Fitting a helical minibinder to PrgE

A surface rich in serines, lysines and exposed backbone is awkward to bind, because each polar group a binder covers must be compensated for the water it loses. This was the problem at a site on the Lactococcus protein PrgE, where a few aromatic side chains lay among polar strands and loops.

The target sequence was: MGSYKKHEGVREKKEHKMFAEGVHEGTIKFVKLTKSSSGSDMMSLLVEGKEGEGAFYNLAFSPDNIEASEDFMNYILSSIEDNGVEIPDLDFGYNKDTAQFLKDKAVYIRIKQTTYKGKIDGKIEAFLNQEEFDDEEWDEELD

The starting binder, 64 residues long, was: GESEEEVLEELKEIAEEMMEDSKEVLKDVSGVKDPAERERLIAEREQHIMNTYYRKIYNVLYNR

Predicted starting complex, target first:
């Protein structure tokens, strides 16, 4: 028999919802090293927002896309740095050390609404540095 | 409200639809000649599938 523990208070309802279009602060909650359907190495990040939002971001690491992969990684790292984190001298890429570093890091993201197979999603279009985030947040307030 | 049987049927329908969408990712990009663009599109479309079906499953289980 397990011991009884009375549940007190109102249970907080957990929701995972789509990010609204625009810019957001987020946190990389976990990072998975996996494979895409074509067999390419793929890093999958789950980014969560402050109001229960969640979205995956997939970064493929293939020989045909190496320069772009490096650019996208640098956008993520710049966003992390601008959130107050020193970037260590690691071999950033498709490896365990990178995944461990990225976990729990605060980022700025731009969300664009997209449709695929008749389903709407709030896609992470980009990771932003502080200047981009501040500028775009200001523009959203004026609209 | 939904019975346990109705919830399980709904989850089964979602899983079947997810599988159908996932099978089509490689087909949908088969005409893309630039390998870098093809890989980018695969990752992007799998991301979309993960997001939309993750939210649907979560809503069935926790937000009724």
């Amino acid at each position: 028999m397990g011991s009884y523990k009375k549940h007190e208070g109102v249970r907080e309802k957990k929701e995972h919802k789509m990010f609204a279009e625009g810019v957001h602060e987020g946190t990389i909650k976990f990072v998975k090293l996996t494979k895409s359907s074509s067999g390419s190495d793929m890093m999958s990040l789950l980014v969560e927002g402050k109001e229960g939002e969640g979205a995956f971001y997939n970064l493929a690491f293939s020989p045909d896309n190496i320069e772009a992969s490096e650019d996208f990684m640098n956008y993520i790292l710049s966003s992390i740095e601008d959130n107050g984190v020193e970037i260590p001298d690691l071999d950033f890429g498709y490896n365990k050390d990178t995944a461990q570093f990225l976990k729990d890091k605060a980022v700025y993201i731009r969300i664009k609404q997209t449709t695929y197979k008749g389903k709407i999603d709030g896609k992470i279009e980009a990771f932003l540095n502080q200047e981009e985030f501040d500028d775009e947040e200001w523009d959203e307030e004026l609209d | 409200g939904e019975s346990e049987e109705e919830v399980l049927e709904e989850l089964k329908e979602i899983a079947e639809e997810m599988m159908e969408d996932s099978k089509e990712v490689l087909k949908d990009v088969s005409g893309v000649k630039d390998p870098a663009e093809r890989e980018r599109l695969i990752a992007e479309r799998e991301q979309h599938i993960m997001n939309t079906y993750y939210r649907k499953i979560y809503n069935v289980l926790y937000n009724r």

Nothing was measured at the bench; all structures and effects on binding were predicted by a model. The binder's second helix ran along the target's strand around Phe56, while its first helix reached the target's Lys117 and Lys119. Each design introduced mutations into the baseline, meaning the best binder so far.

The first design changed glutamate 46 to serine, histidine 48 to glutamate, isoleucine 49 to leucine and asparagine 51 to tyrosine, and binding was predicted to be far poorer. No reliable pose emerged. The binder's His48 had hydrogen-bonded to the target backbone at Tyr116 and Lys119 while lying against Asp121, so a glutamate there may have been repelled, though any of the mutations could have contributed.

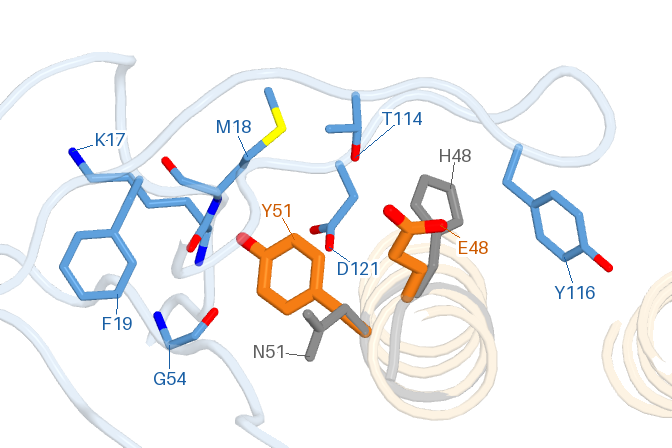
Asparagine 51 to tyrosine and histidine 48 to glutamate, overlaid on the baseline pose near target Tyr116 and Asp121, with old side chains gray, new ones orange and target residues blue. These views use one predicted model apiece and draw its polar contacts as dashes; some don't hold up in repeat predictions, and the text doesn't count them.

For histidine 48 to lysine with arginine 55 to lysine, the prediction in short was worse binding. This binder could not be placed with confidence either. Both the histidine's backbone hydrogen bonds and the arginine's salt bridge to target Asp121 were at stake, and lysines may have lacked the shape to reproduce them.

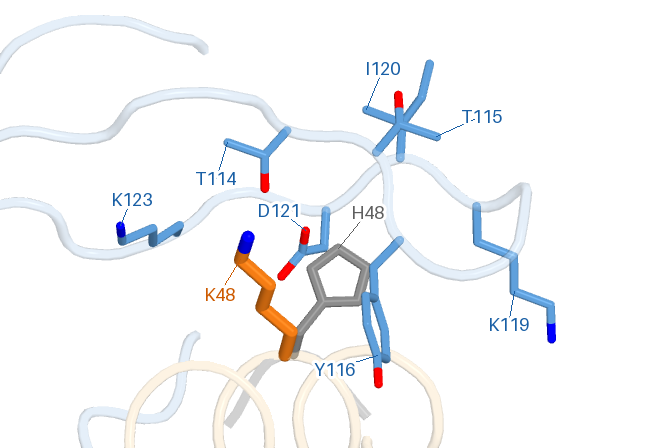
Histidine 48 to lysine, near target Tyr116, Lys119 and Asp121.

Glutamate 44 to glutamine with methionine 50 to threonine seemed to leave predicted affinity intact. The glutamine gave up a salt bridge to target Lys123, while the threonine still rested against target Phe56. Neither original side chain appeared essential, but with no gain the baseline stayed.

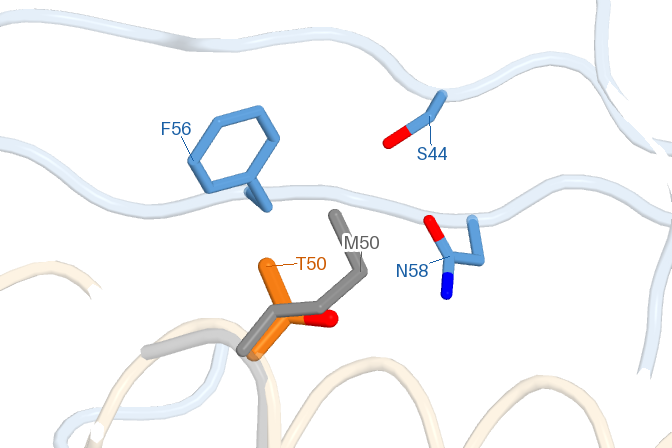
Methionine 50 to threonine, beside target Phe56.

When glutamine 47 went to tyrosine and tyrosine 58 to leucine, binding was expected to be far poorer. The binder's Gln47 had hydrogen-bonded to the target backbone at Phe56 and Asn58, and its Tyr58 to that of Lys14. There was no dependable new pose to inspect, but a bulky ring would probably struggle to replace an amide that both donates and accepts hydrogen bonds.

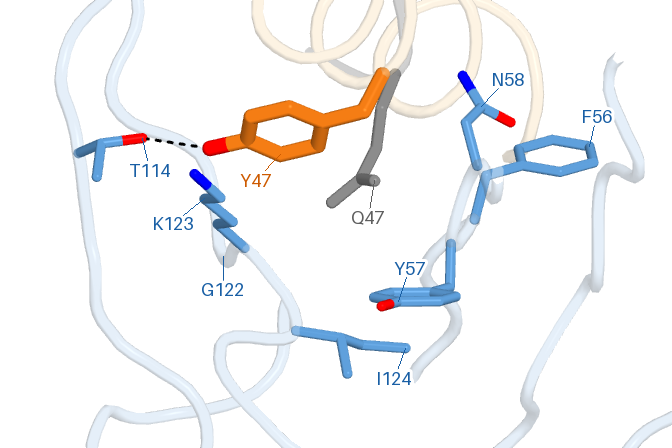
Glutamine 47 to tyrosine, near target Phe56, Tyr57 and Asn58.

The short version for arginine 45 to lysine with asparagine 51 to serine was far better predicted binding, and this became the baseline. The lysine lay against target Tyr116 as the arginine had. The serine kept the asparagine's hydrogen bonds to the target's Phe56 backbone and Asp121 with less bulk, and binder Tyr54 now reached target Leu46. The smaller residue may have let the helix settle better, although the mutations were not separated.

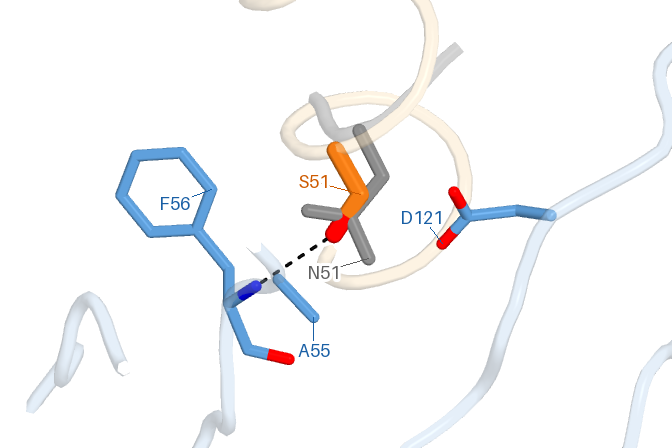
Asparagine 51 to serine, beside target Ala55, Phe56 and Asp121.

Tyrosine 54 to glutamate with asparagine 63 to methionine appeared to diminish modelled affinity greatly, leaving no trustworthy pose. The tyrosine had covered the target's His16, Leu46 and Phe56, a largely nonpolar patch where burying a carboxylate would presumably be costly. The methionine also removed an amide from a position that had hydrogen-bonded to the backbone of target Lys14.

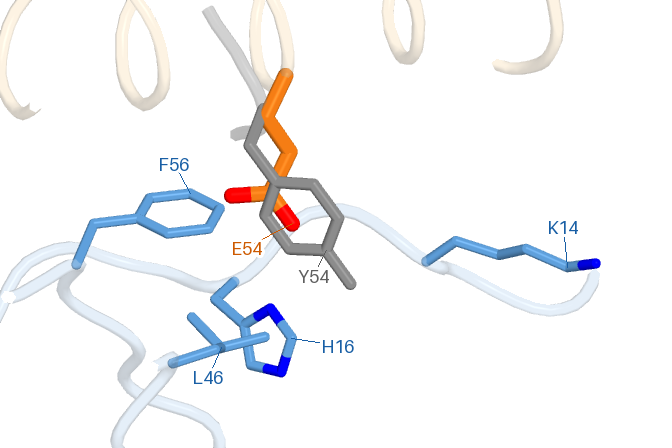
Tyrosine 54 to glutamate, near target His16, Leu46 and Phe56.

With isoleucine 42 changed to aspartate and asparagine 59 to arginine, computed binding was far poorer. Both original residues had only grazed the target. The aspartate gained hydrogen bonds to target Ser38, the arginine found no lasting partner, and binder Asn63 slipped off target Glu15. These contacts did not explain so large a loss.

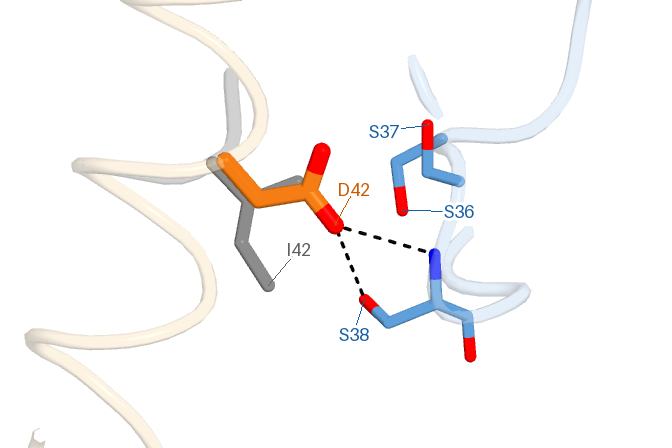
Isoleucine 42 to aspartate, beside target Ser36, Ser37 and Ser38.

For arginine 55 to methionine with arginine 64 to lysine, the forecast was worse binding. Position 64 made no steady contact either way, which pointed toward 55. Methionine still touched the target's His16 and Lys17 but lost the contact with Met18, the hydrogen bond to the Ile120 backbone and the salt bridge to Asp121.

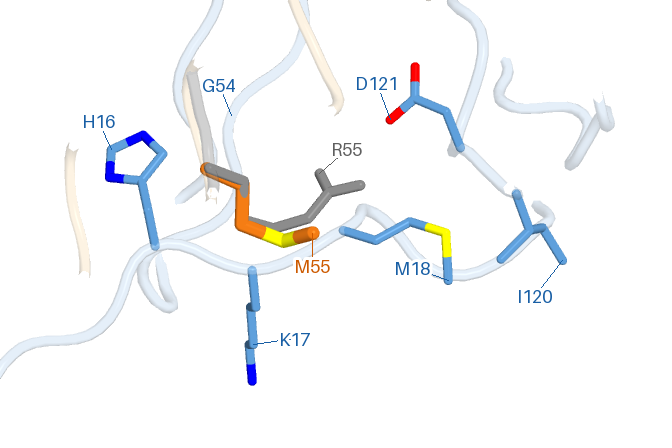
Arginine 55 to methionine, among target His16, Lys17, Ile120 and Asp121.

Alanine 36 to glycine with tyrosine 58 to methionine seemed to enhance predicted affinity, and both were carried forward. The glycine largely withdrew from target Asn65, while the methionine lay against target His16 as the tyrosine had. Binder Asn59 now met that histidine and binder Tyr54 left it, so local repacking may have supplied the benefit.

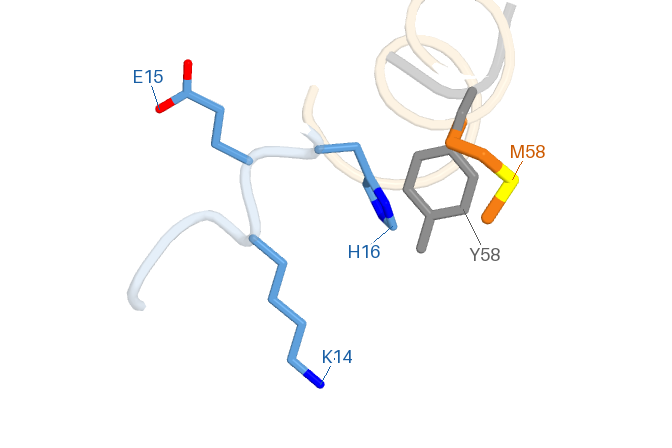
Tyrosine 58 to methionine, near target Lys14, Glu15 and His16.

Once leucine 26 went to glutamine, glutamate 46 to glutamine, arginine 55 to lysine and asparagine 59 to phenylalanine, binding was expected to be poorer. Both glutamines hydrogen-bonded to target Ser37. The lysine kept the salt bridge to target Asp121 but switched backbone partners from Ile120 to Gly54, and the phenylalanine lost the asparagine's hold on target His16. Either change could have mattered.

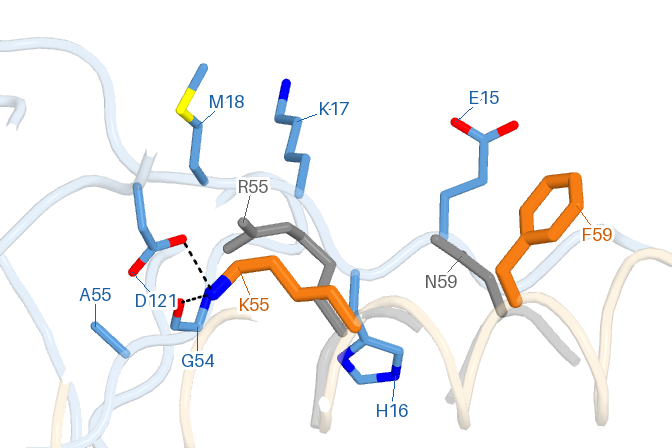
Arginine 55 to lysine and asparagine 59 to phenylalanine, near target His16, Gly54 and Asp121.

In brief, leucine 26 to alanine, serine 51 to asparagine, threonine 52 to valine and asparagine 63 to alanine gave far worse predicted binding. Binder Ala26 no longer reached the target's Ser37 and Ser38. The restored Asn51 touched more of the target than serine had, including Ala55 and Asp121, so the result fitted the idea that a small residue suited this spot, without proving it.

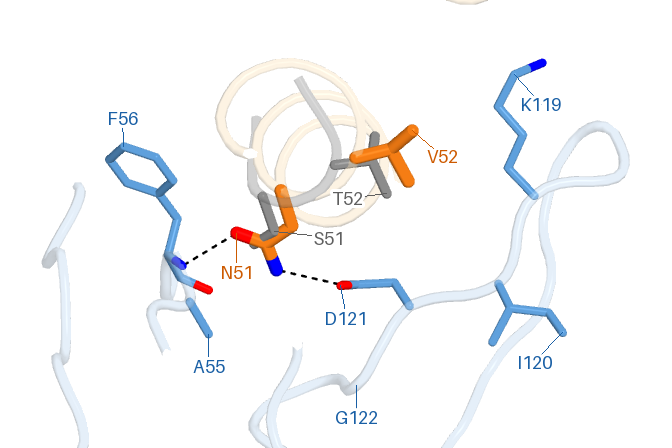
Serine 51 to asparagine and threonine 52 to valine, near target Phe56, Lys119 and Asp121.

Glutamate 46 to aspartate with isoleucine 49 to leucine appeared to leave computed affinity about the same, and the baseline was retained. The shorter acid lost touch with target Ser36 but preserved the hydrogen bonds to Ser37, and leucine took over the packing against target Tyr116.

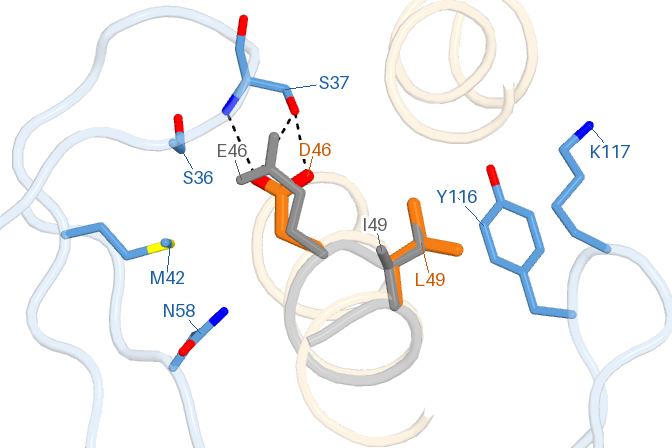
Glutamate 46 to aspartate and isoleucine 49 to leucine, near target Ser37 and Tyr116.

With lysine 27 changed to aspartate, isoleucine 42 to valine, glutamate 46 to aspartate and threonine 52 to valine, binding was predicted to be better, and all four entered the baseline. Binder Val42 nestled against the target's Ser37 and Ser38, Asp46 and Val52 kept their predecessors' main partners, and Asp27 made no steady contact. Binder Gln47 regained a hydrogen bond to the backbone of target Phe56, and binder Lys56 no longer sat close to target Lys119. Reduced repulsion may have helped, but no single mutation could be credited.

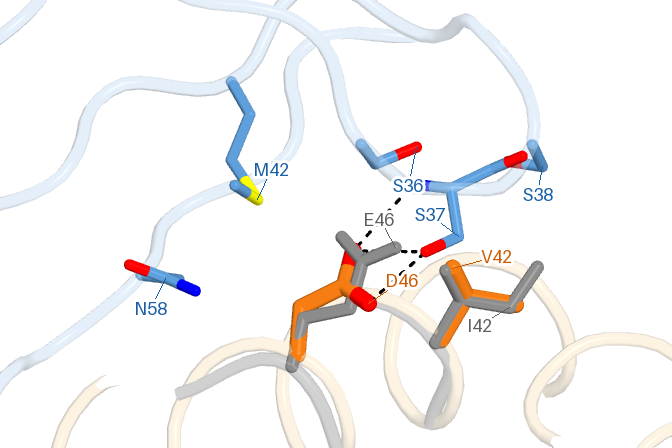
Glutamate 46 to aspartate and isoleucine 42 to valine, beside target Ser36, Ser37 and Ser38.

For glycine 36 to alanine with valine 42 to isoleucine, the prediction came down to no real change, so the baseline stood. Alanine recovered its contact with target Asn65, and isoleucine met the same serines as valine. These reversions suggested that the earlier gains owed more to the accompanying mutations.

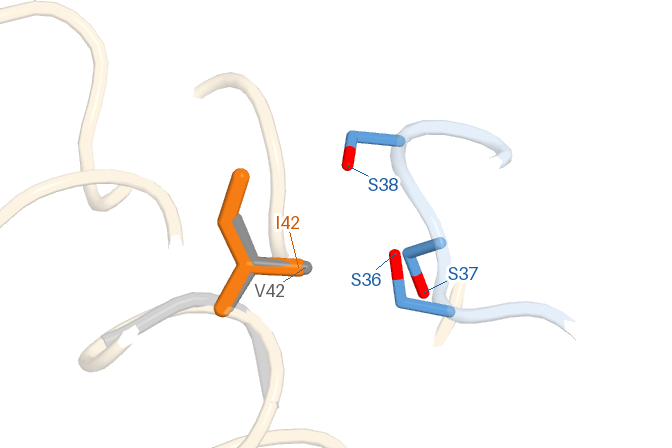
Valine 42 to isoleucine, beside target Ser37 and Ser38.

Glutamine 47 to threonine, arginine 55 to phenylalanine, methionine 58 to histidine and asparagine 63 to arginine seemed to cut modelled affinity sharply. Threonine hydrogen-bonded to target Asn58 but lost the glutamine's bonds to the strand backbone, probably for lack of reach. Phenylalanine could not form the salt bridge to target Asp121, and the new arginine left the target's Lys14 and Glu15. The histidine stayed against target His16.

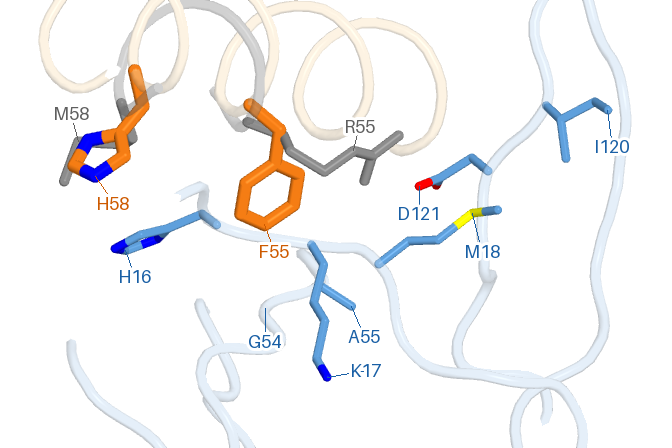
Arginine 55 to phenylalanine and methionine 58 to histidine, near target His16, Gly54 and Asp121.

When glutamate 39 went to proline and alanine 43 to glycine, expected binding was far poorer. The glutamate had hydrogen-bonded to the target's Ser38 and Ser40, and the alanine's backbone to target Asn58. No convincing pose remained, and since proline and glycine both tend to destabilize helices, the binder's own structure may have suffered.

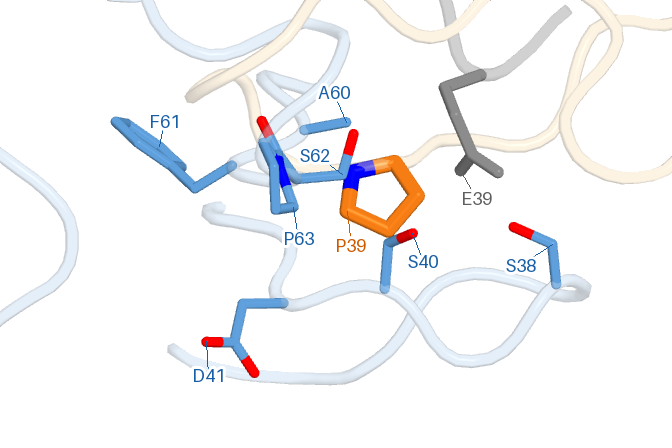
Glutamate 39 to proline, overlaid on the baseline pose near target Ser38 and Ser40.

The upshot of arginine 55 to tyrosine with asparagine 63 to alanine was far worse predicted binding. Like methionine before it, tyrosine lay against the target's His16 and Lys17 without engaging Met18, Ile120 or Asp121. The alanine kept contact with target Glu15 but lost Lys14.

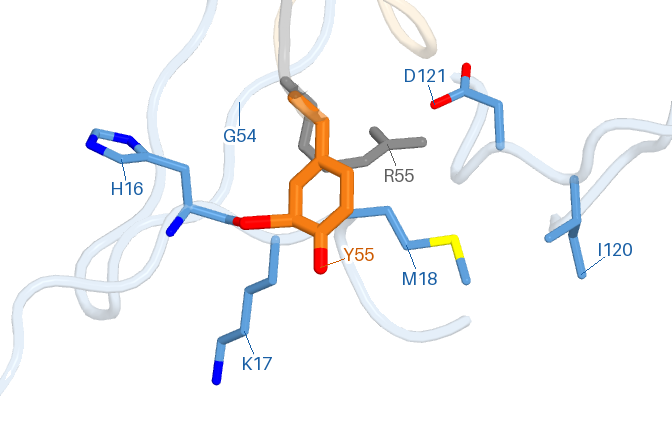
Arginine 55 to tyrosine, among target His16, Lys17, Ile120 and Asp121.

The best design was therefore the thirteenth, predicted to bind far better than the start and with a confidently modelled interface. It had acquired Asp27, Gly36, Val42, Lys45, Asp46, Ser51, Val52 and Met58.

Its sequence was: GESEEEVLEELKEIAEEMMEDSKEVLDDVSGVKDPGERERLVAEKDQHIMSVYYRKIMNVLYNR

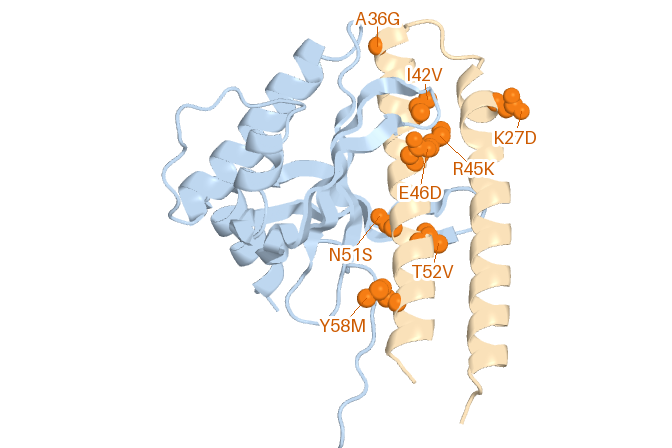
The final complex, with the target pale blue, the binder pale orange and side chains that differ from the start as orange spheres.

Taken together, the predictions favored an intact helix offering polar groups to the target's exposed backbone. On the binder, that meant Gln47 and a small Ser51 along the target's Phe56 strand, His48 toward its Tyr116 and Lys119, and Arg55 spanning its Ile120 backbone and Asp121. Every design that replaced this arginine fared worse, even with lysine. Around that core, they favored aromatic Tyr54 over target Leu46 and Phe56, Met58 and Asn59 at target His16, and acids at binder positions 39 and 46 facing the target's serines.

Binder positions 44, 49 and 50 tolerated modest changes, and 42 accepted either valine or isoleucine. Because mutations always came in groups, the warnings remained inferences, but the predictions argued against extra bulk at 47 or 51, a charged side chain at 48, an acid at 42 or 54, and helix-breaking residues at 39 and 43.